# Mutations at the interface of an antibody Fv with β-L-arabinobiosidase HypBA2

The starting design is a 226-residue antibody Fv modelled against a segment of β-L-arabinobiosidase (HypBA2) from Bifidobacterium longum subsp. longum, where it lies across several strands and their neighbouring loops.

Target sequence: TNVDSASKSTTNVAKDADVTGTTYAEKDTNYPAKNAVDGKTVMESFWGTKGSENKTDTLNIKFKDGKQKIDDIRLYFYQSSSSQTISGYAEPANYKLEYQKDDGTWAPIADQVRTPNYAGANYNRIQFTPVETTTIRVTFTPQAGMAVGVKEIEAYNT

Starting design: VH: QVQLVQSGAEVKKPGASVKVSCKAFGYTFMSWWLHWVRQAPGQGLEWVGWIHPNSGQTNYAQKFQGRVTMTRDTSISTAYMELSRLRSDDTAVYYCARIWKAYEAFDIWGQGTMVTVSS VL: DIQMTQSPSSVSASVGDRVTIACRASESISSYLNWYQQRPGKAPQLLIYAASALQSGVPSRFSGSGSGTDFTLTINSLQPEDFATYYCQQNDTYPYTFGGGTKLEIK

A model of the two together, with the target as the first chain:
């Protein structure tokens, strides 16, 4: 409503972010890390970790416009289905959200309320006590035998 | 209020099985993984395993592989842990706990179910 | 598996005292450490998560600090209701493991 207009934002500050530092960024030319920040949540546009030998993989998101105040992250996972030609993807077993402090060190984002609480198969909304930061990162632990596909990560000040 | 309510105390002989229930109230059962943790008298906390309530997927500590089965009935928001081939060193309080996945922290615990294994 | 070592195993203190409990991880766990309080005959309760964040409803006399391998739970101005056993738990690397506990006794 108009009463709450100052707390609502339609600006996704993660769109077109610098994904340099992502651990499995460019190995798969079909599913590179930039697909997670291109503003598309379709199944063809995701960052994929299939083939990664890493125990976990980290998506690094440096905001295009510098330091931002955020309190709301949305994560969209790709999952394979029996009718899909792209196989071996499922939502992660868990994901860890961190922000970069002014001194360059990382801290977990506190006070997270996740909907759903565990990693949902597609859409995940994470609300938290606002942080001001230039950079967030998300570390994914895959399910056994599966890879992680991230269709999009969005960040808002709501 | 958000709570987990467990079934009552059990006394069993060695070689028997026990099935403990854990009923969720005040939150969306399908949205939270459940873990089982036990505590032998005078001892610390020992993780037994977890169940994903939506998929039914489970994971058990190696020590319990082949002896524990975790299930759930989503229609009544209830999880179960069954431990077979009981031994005297299985005597413990068995807790269910939901996990706050953001921090992998057990934010709500059941009251505990004492399982005593004696001949 | 990451081993969690708590010290001391027990401590006696008076109401009003400052008490410090240590937890050490066998390898770095960054800030992924939780603390629980277990009063006699009761289930554990979450006290602190992410090394230093207080769970809702926890009094401000409790604080957590540390990162890497060395962590501390501090209770300022100890109250009679703080008689309990305290457990740390790492949540950096599966399987998640608990420390052996520290029993706090009030004189």
């Amino acid at each position: 409503t108009n009463v709450d207009s100052a707390s609502k934002s339609t600006t996704n500050v993660a769109k077109d972010a610098d994904v340099t530092g992502t651990t499995y960024a460019e190995k798969d030319t079909n599913y590179p890390a930039k697909n997670a920040v291109d503003g598309k949540t379709v199944m063809e546009s995701f960052w994929g970790t299939k083939g990664s030998e890493n125990k976990t993989d980290t998506l690094n998101i440096k905001f295009k416009d510098g330091k931002q105040k955020i309190d709301d992250i949305r994560l969209y996972f790709y999952q394979s289905s029996s009718s899909q030609t792209i196989s071996g993807y499922a939502e992660p077993a868990n994901y860890k959200l961190e922000y970069q402090k002014d001194d360059g060190t990382w801290a977990p984002i506190a006070d997270q309320v996740r909907t759903p609480n565990y990693a949902g198969a597609n859409y995940n909304r994470i609300q938290f006590t606002p942080v001001e930061t230039t950079t967030i990162r998300v570390t994914f632990t895959p399910q056994a035998g599966m890879a992680v596909g991230v269709k999009e990560i969005e960040a808002y000040n709501t | 209020q958000v709570q987990l309510v467990q079934s009552g105390a059990e006394v069993k002989k060695p070689g028997a099985s026990v099935k403990v229930s854990c009923k969720a109230f005040g939150y969306t059962f399908m949205s939270w993984w459940l873990h089982w943790v036990r505590q032998a008298p005078g001892q610390g906390l020992e993780w037994v395993g977890w169940i994903h309530p939506n998929s039914g997927q489970t994971n058990y500590a190696q020590k319990f592989q082949g002896r524990v089965t975790m299930t759930r009935d989503t229609s009544i928001s209830t999880a179960y842990m069954e431990l077979s081939r009981l031994r005297s060193d299985d005597t413990a309080v068995y807790y269910c706990a939901r996990i706050w996945k953001a921090y992998e922290a057990f934010d709500i615990w059941g009251q505990g179910t004492m399982v005593t294994v004696s001949s | 598996d990451i081993q969690m070592t708590q010290s001391p195993s027990s401590v006696s203190a008076s109401v009003g005292d400052r008490v410090t409990i240590a937890c050490r991880a066998s390898e770095s766990i960054s800030s992924y450490l939780n603390w629980y309080q277990q009063r006699p005959g009761k289930a554990p309760q979450l006290l602190i998560y992410a090394a230093s964040a207080l769970q809702s409803g926890v009094p401000s006399r409790f604080s957590g600090s540390g990162s890497g391998t060395d962590f501390t739970l501090t209770i300022n101005s100890l109250q009679p209701e703080d008689f309990a056993t305290y457990y740390c738990q790492q949540n950096d690397t599966y399987p998640y493991t608990f420390g052996g506990g520290t029993k706090l006794e009030i004189k």

All structures and binding outcomes here are computed, not measured. Numbering is sequential along each chain rather than by an antibody scheme, and binder residues are labelled VH or VL.

VH surrounds a target loop, with VH W32 against target N117 and VH W33 and H52 against target Y118. In CDR-H3, VH K101 spans target A93, N94, N117 and Y118, while VH Y103 hydrogen-bonds to the backbone of target I109, D111 and Q112. VL covers the strands, where VL Y32 rests on target K96, E98 and P108, and VL D92 forms a salt bridge with K96. Each mutant is made from, and compared with, the best design so far, called the template.

## CDR-H1 at target N117 and CDR-L3 at target K96

In the prediction, VH W32F + VL D92N appears to compromise binding severely. The first mutation replaces the indole against target N117 with a smaller ring that cannot donate a hydrogen bond, and the second removes the charge paired with target K96. The mutant has no reliable pose, and the two effects cannot be separated.

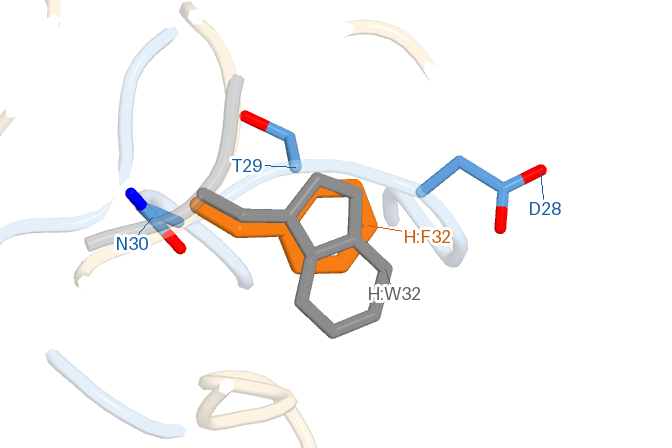
VH W32F near target D28, T29 and N30, with the template laid onto the mutant's pose, the old side chain in gray, the new in orange and target residues in blue. Here and below, any dashes link polar atoms that lie close in one sampled model; a bond that most other predictions lack is treated as absent in the text.

According to the prediction, the VH W32Q mutant binds far worse than the template. Glutamine can form hydrogen bonds but lacks the broad, flat face that tryptophan presents to target N117, and the Fv is no longer placed with confidence. This single mutation suggests that polarity cannot substitute for the ring.

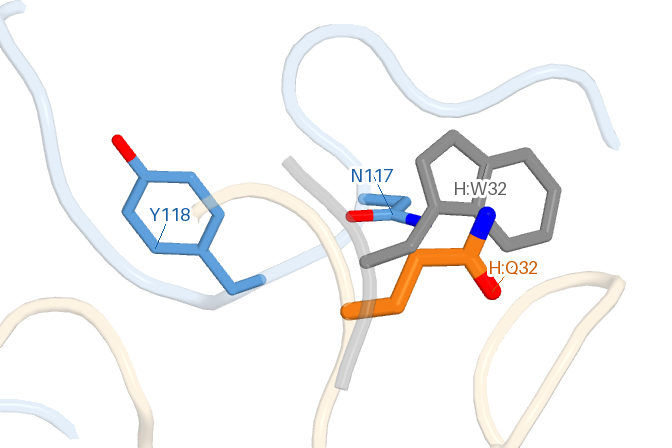
VH W32Q with target N117 and Y118.

With VH W32Y + VL N91S, predicted binding comes out stronger than for the template. VH Y32 still lies against target N117, and VL S91 keeps a hydrogen bond to target K96 through its backbone. Nearby, the backbone of VH S31 gains a hydrogen bond to N117. Tyrosine may let CDR-H1 settle more favourably while preserving a ring with a polar group, though neither mutation is tested alone. Both enter the template.

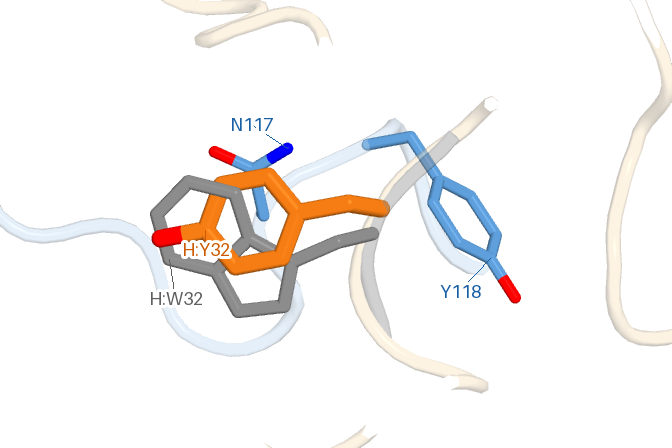
VH W32Y with target N117 and Y118.

## The VH loops around target Y118, and CDR-L2

The binder with VH K101Y + VH A102Y is predicted to be a far weaker hit than the template. VH K101 hydrogen-bonds to the backbone of target A93 and lies along N94, N117 and Y118, while VH A102 fits against target Q112 and R114. Two adjacent tyrosines may overcrowd this closely fitted stretch, but the mutant gives no dependable pose to confirm it.

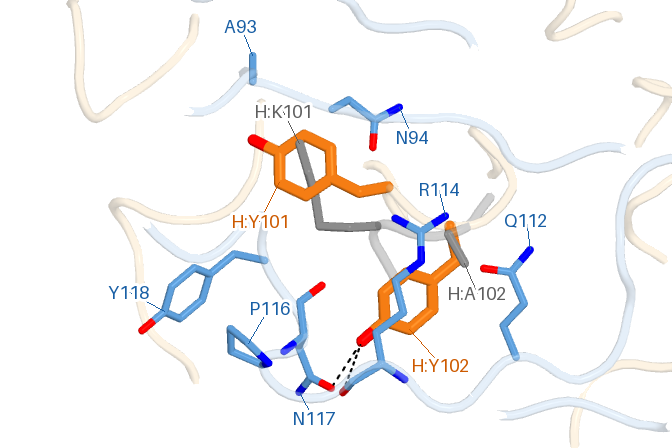
VH K101Y + VH A102Y among target A93, N94, Q112, R114, N117 and Y118.

With VH W33M + VH N54F in place, the modelled Fv plausibly binds much worse. In the template, VH W33 contacts target A93 and Y118, and VH N54 only grazes Y118. The mutant's placement is uncertain. Losing the ring at VH 33, adding hydrophobic bulk at VH 54, or both could be responsible.

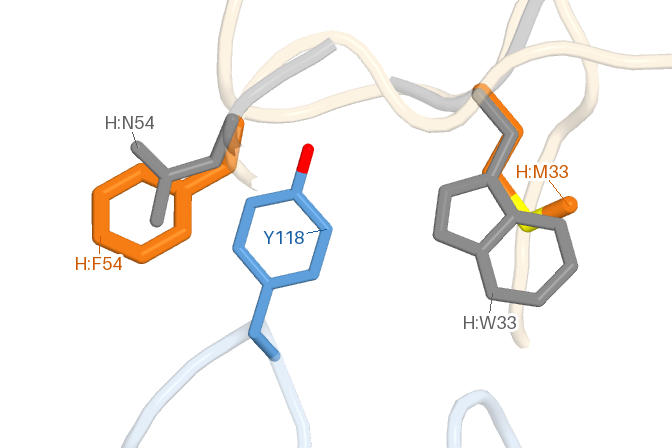
VH W33M + VH N54F near target Y118, with the template laid onto the mutant's pose.

As computed, VH W33F + VL A53R appears to boost binding slightly. VH F33 retains the aromatic contact with target Y118 but gives up A93. Where VL A53 has no consistent contact, arginine reaches target A110 and forms a salt bridge with D111. Elsewhere, VL A50 leaves target P108 and VL S91 loses its hydrogen bond to target K96. This exchange of contacts may explain the small margin, and both mutations are carried forward.

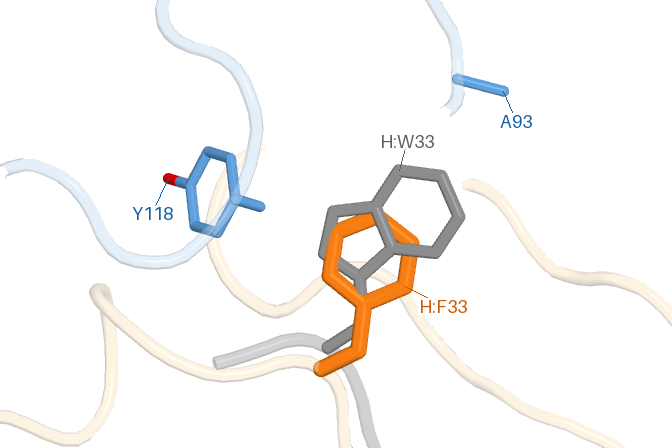
VH W33F with target A93 and Y118.

## Aromatic side chains and the middle of CDR-H3

The prediction has the VL Y32R + VL Y96Q mutant binding far worse than the template. VL Y32 covers target K96, E98 and P108 and hydrogen-bonds to E98, whereas VL Y96 only brushes target N94. Arginine could pair with E98, but it removes the ring and brings a positive charge near K96. VL Y32R is thus the likelier cause, although the paired mutations and an unreliable pose leave this open.

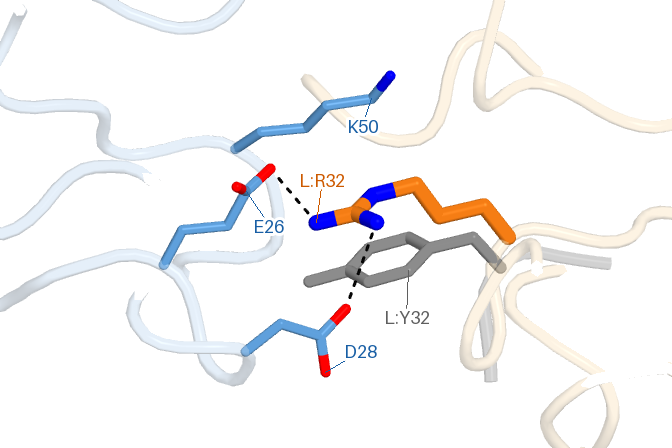
VL Y32R near target E26, D28 and K50, with the template laid onto the mutant's pose.

With VH Y32A + VL R53A, computed binding comes out far weaker than for the template. The alanines remove the ring against target N117 and the arginine that contacts target A110 and D111, and no convincing pose remains. Earlier templates dock with alanine at VL 53, so the loss of the VH 32 ring is the more probable cause, in line with VH W32Q.

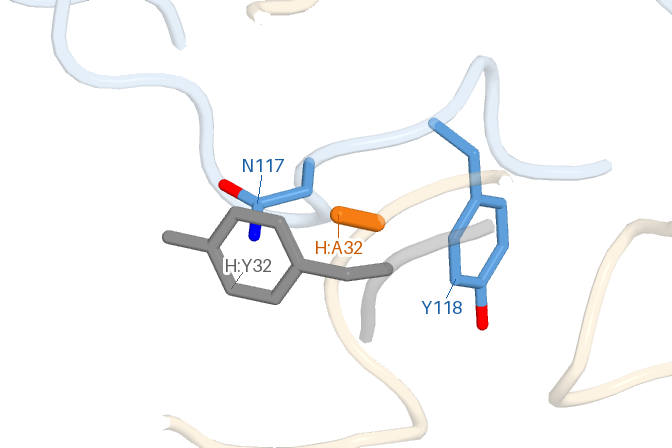
VH Y32A with target N117 and Y118.

The binder with VH W50Q is a much weaker predicted hit than the template. The contacts do not explain this, since VH W50 makes no persistent contact with the target and the mutant cannot be placed reliably. The tryptophan may instead support the shape of the surrounding binding loops.

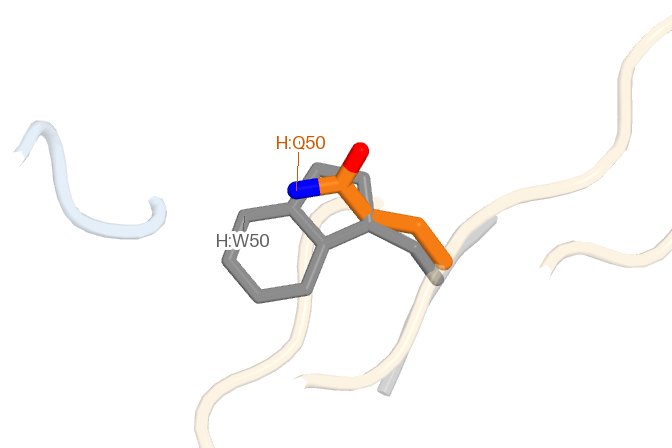
VH W50Q with the template laid onto the mutant's pose and no target residue close enough to draw.

With VH A102R in place, the Fv is expected to bind far worse. The template's alanine sits against target Q112 and R114, and the mutant yields no trustworthy pose. Arginine adds both length and a charge like that of R114. Together with the earlier mutant containing VH A102Y, this suggests that there is room only for a small side chain.

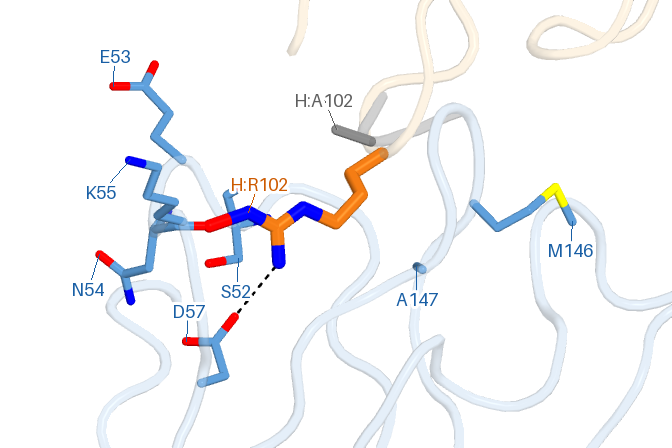
VH A102R near target S52 to K55, D57, M146 and A147, with the template laid onto the mutant's pose.

## CDR-H3 and CDR-L3 along target N94 and K96

In the prediction, VH K101H + VL D92W appears to boost binding greatly. VH H101 stays against target N117 and Y118 but drops the lysine's contacts with A93 and N94 and its backbone hydrogen bond to N117. VL W92 keeps its backbone hydrogen bond to target K96 and exchanges the salt bridge for packing against K96 and T139. An indole can cover the aliphatic part of a lysine, which may be worth more here than an exposed charge pair.

The surrounding contacts also shift. VH Y32 gains a hydrogen bond to target N117, VH W50 meets target A93, and VH E104 goes from hydrogen-bonding with target N94 to resting against it. Hydrogen bonds from VL Y32 to target E98 and from VL Y49 to target D111 are lost. Neither mutation can be credited alone, and both join the template.

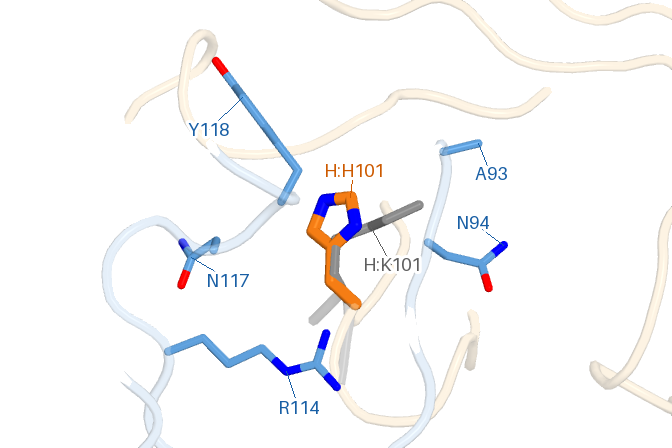
VH K101H with target A93, N94, R114, N117 and Y118.

According to the prediction, the VH E104V + VL W92S mutant binds far worse than the template. Serine is too small to cover target K96 and T139 as tryptophan does, and valine puts a branched, nonpolar group where glutamate meets the polar target N94. Either could account for the decline, and the pose is too uncertain to show new contacts.

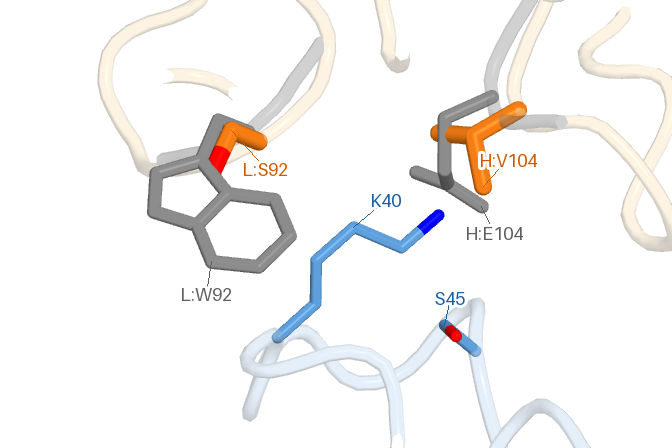
VH E104V + VL W92S with target K40 and S45, the template laid onto the mutant's pose.

## VH contacts with target A93, and VL positions 53 and 91

With VH F33W + VL R53M, modelled binding comes out about equal to that of the template, which is retained. VH W33 regains target A93 alongside Y118. VL R53 now only skims target A110, whereas methionine lies against both P108 and A110. VH Q57 gains a hydrogen bond to target Q143, and VH E104 gains one to target N94 plus a salt bridge with K96. These gains seem to be offset by the loss of the VH Y32 hydrogen bond to target N117, the VH W50 contact with target A93, and a salt bridge between VL D1 and target K55.

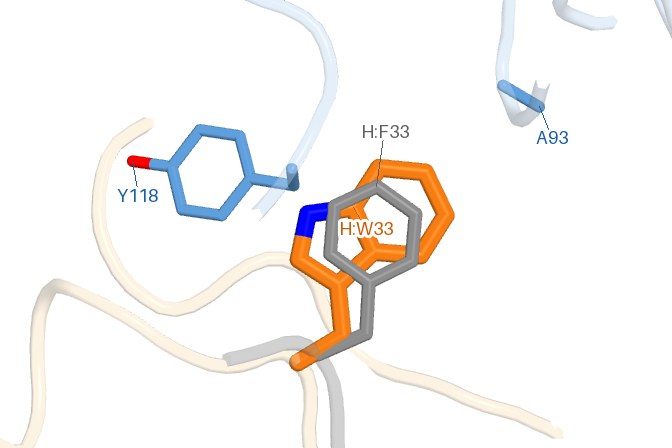
VH F33W with target A93 and Y118.

The binder with VH W50F + VL S91Y is a weaker predicted hit than the template. VH F50 hardly reaches target A93, while VL Y91 preserves the backbone hydrogen bond to target K96. VH Q57 gains contact with target Q143, and VH E104 forms polar bonds with target N94 and K96. However, VH A102 leaves target Q112, VH Y103 loses its hydrogen bond to target I109, and the VL D1 salt bridge breaks. The smaller ring at VH 50 or the added bulk at VL 91 may displace CDR-H3.

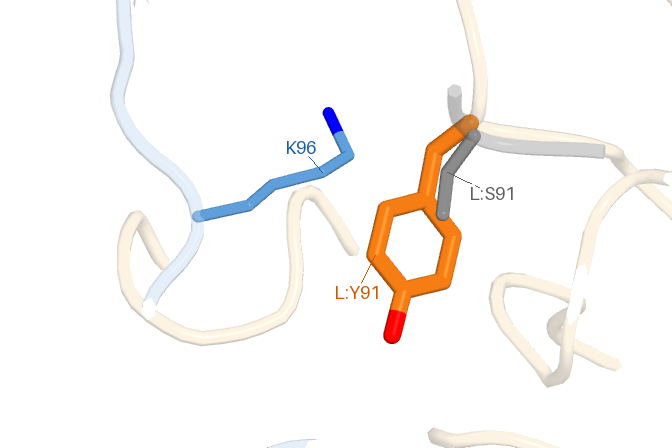
VL S91Y with target K96.

## The whole interface

The best design carries VH W32Y + W33F + K101H and VL A53R + N91S + D92W. It has a confidently modelled interface and is predicted to bind far better than the starting design.

Final design: VH: QVQLVQSGAEVKKPGASVKVSCKAFGYTFMSYFLHWVRQAPGQGLEWVGWIHPNSGQTNYAQKFQGRVTMTRDTSISTAYMELSRLRSDDTAVYYCARIWHAYEAFDIWGQGTMVTVSS VL: DIQMTQSPSSVSASVGDRVTIACRASESISSYLNWYQQRPGKAPQLLIYAASRLQSGVPSRFSGSGSGTDFTLTINSLQPEDFATYYCQQSWTYPYTFGGGTKLEIK

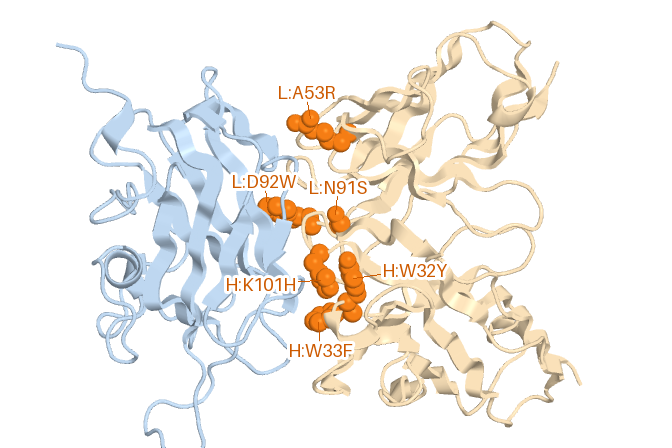
The final complex, with the target in pale blue, the binder in pale orange and side chains that differ from the start as orange spheres.

The predictions favour aromatic cover over two parts of this target. Around target N117 and Y118, they prefer a ring with a hydrogen-bond donor at VH 32, accept phenylalanine or tryptophan at VH 33, and favour histidine at VH 101 when paired with VL W92. Over the strands bearing target K96, E98, P108 and T139, they favour tyrosine at VL 32 and tryptophan at VL 92. VH 50 is best kept as tryptophan and VH 102 as alanine, beside the unmutated VH Y103 that hydrogen-bonds to the target backbone. VL 53 is more permissive, accommodating alanine, arginine or methionine.

The clearest changes to avoid, each isolated by a single mutation, are glutamine at VH 32 or VH 50 and arginine at VH 102. Paired mutations argue less directly against removing the rings at VH 33, VL 32 or VL 92, placing valine at VH 104, or adding bulk at VL 91.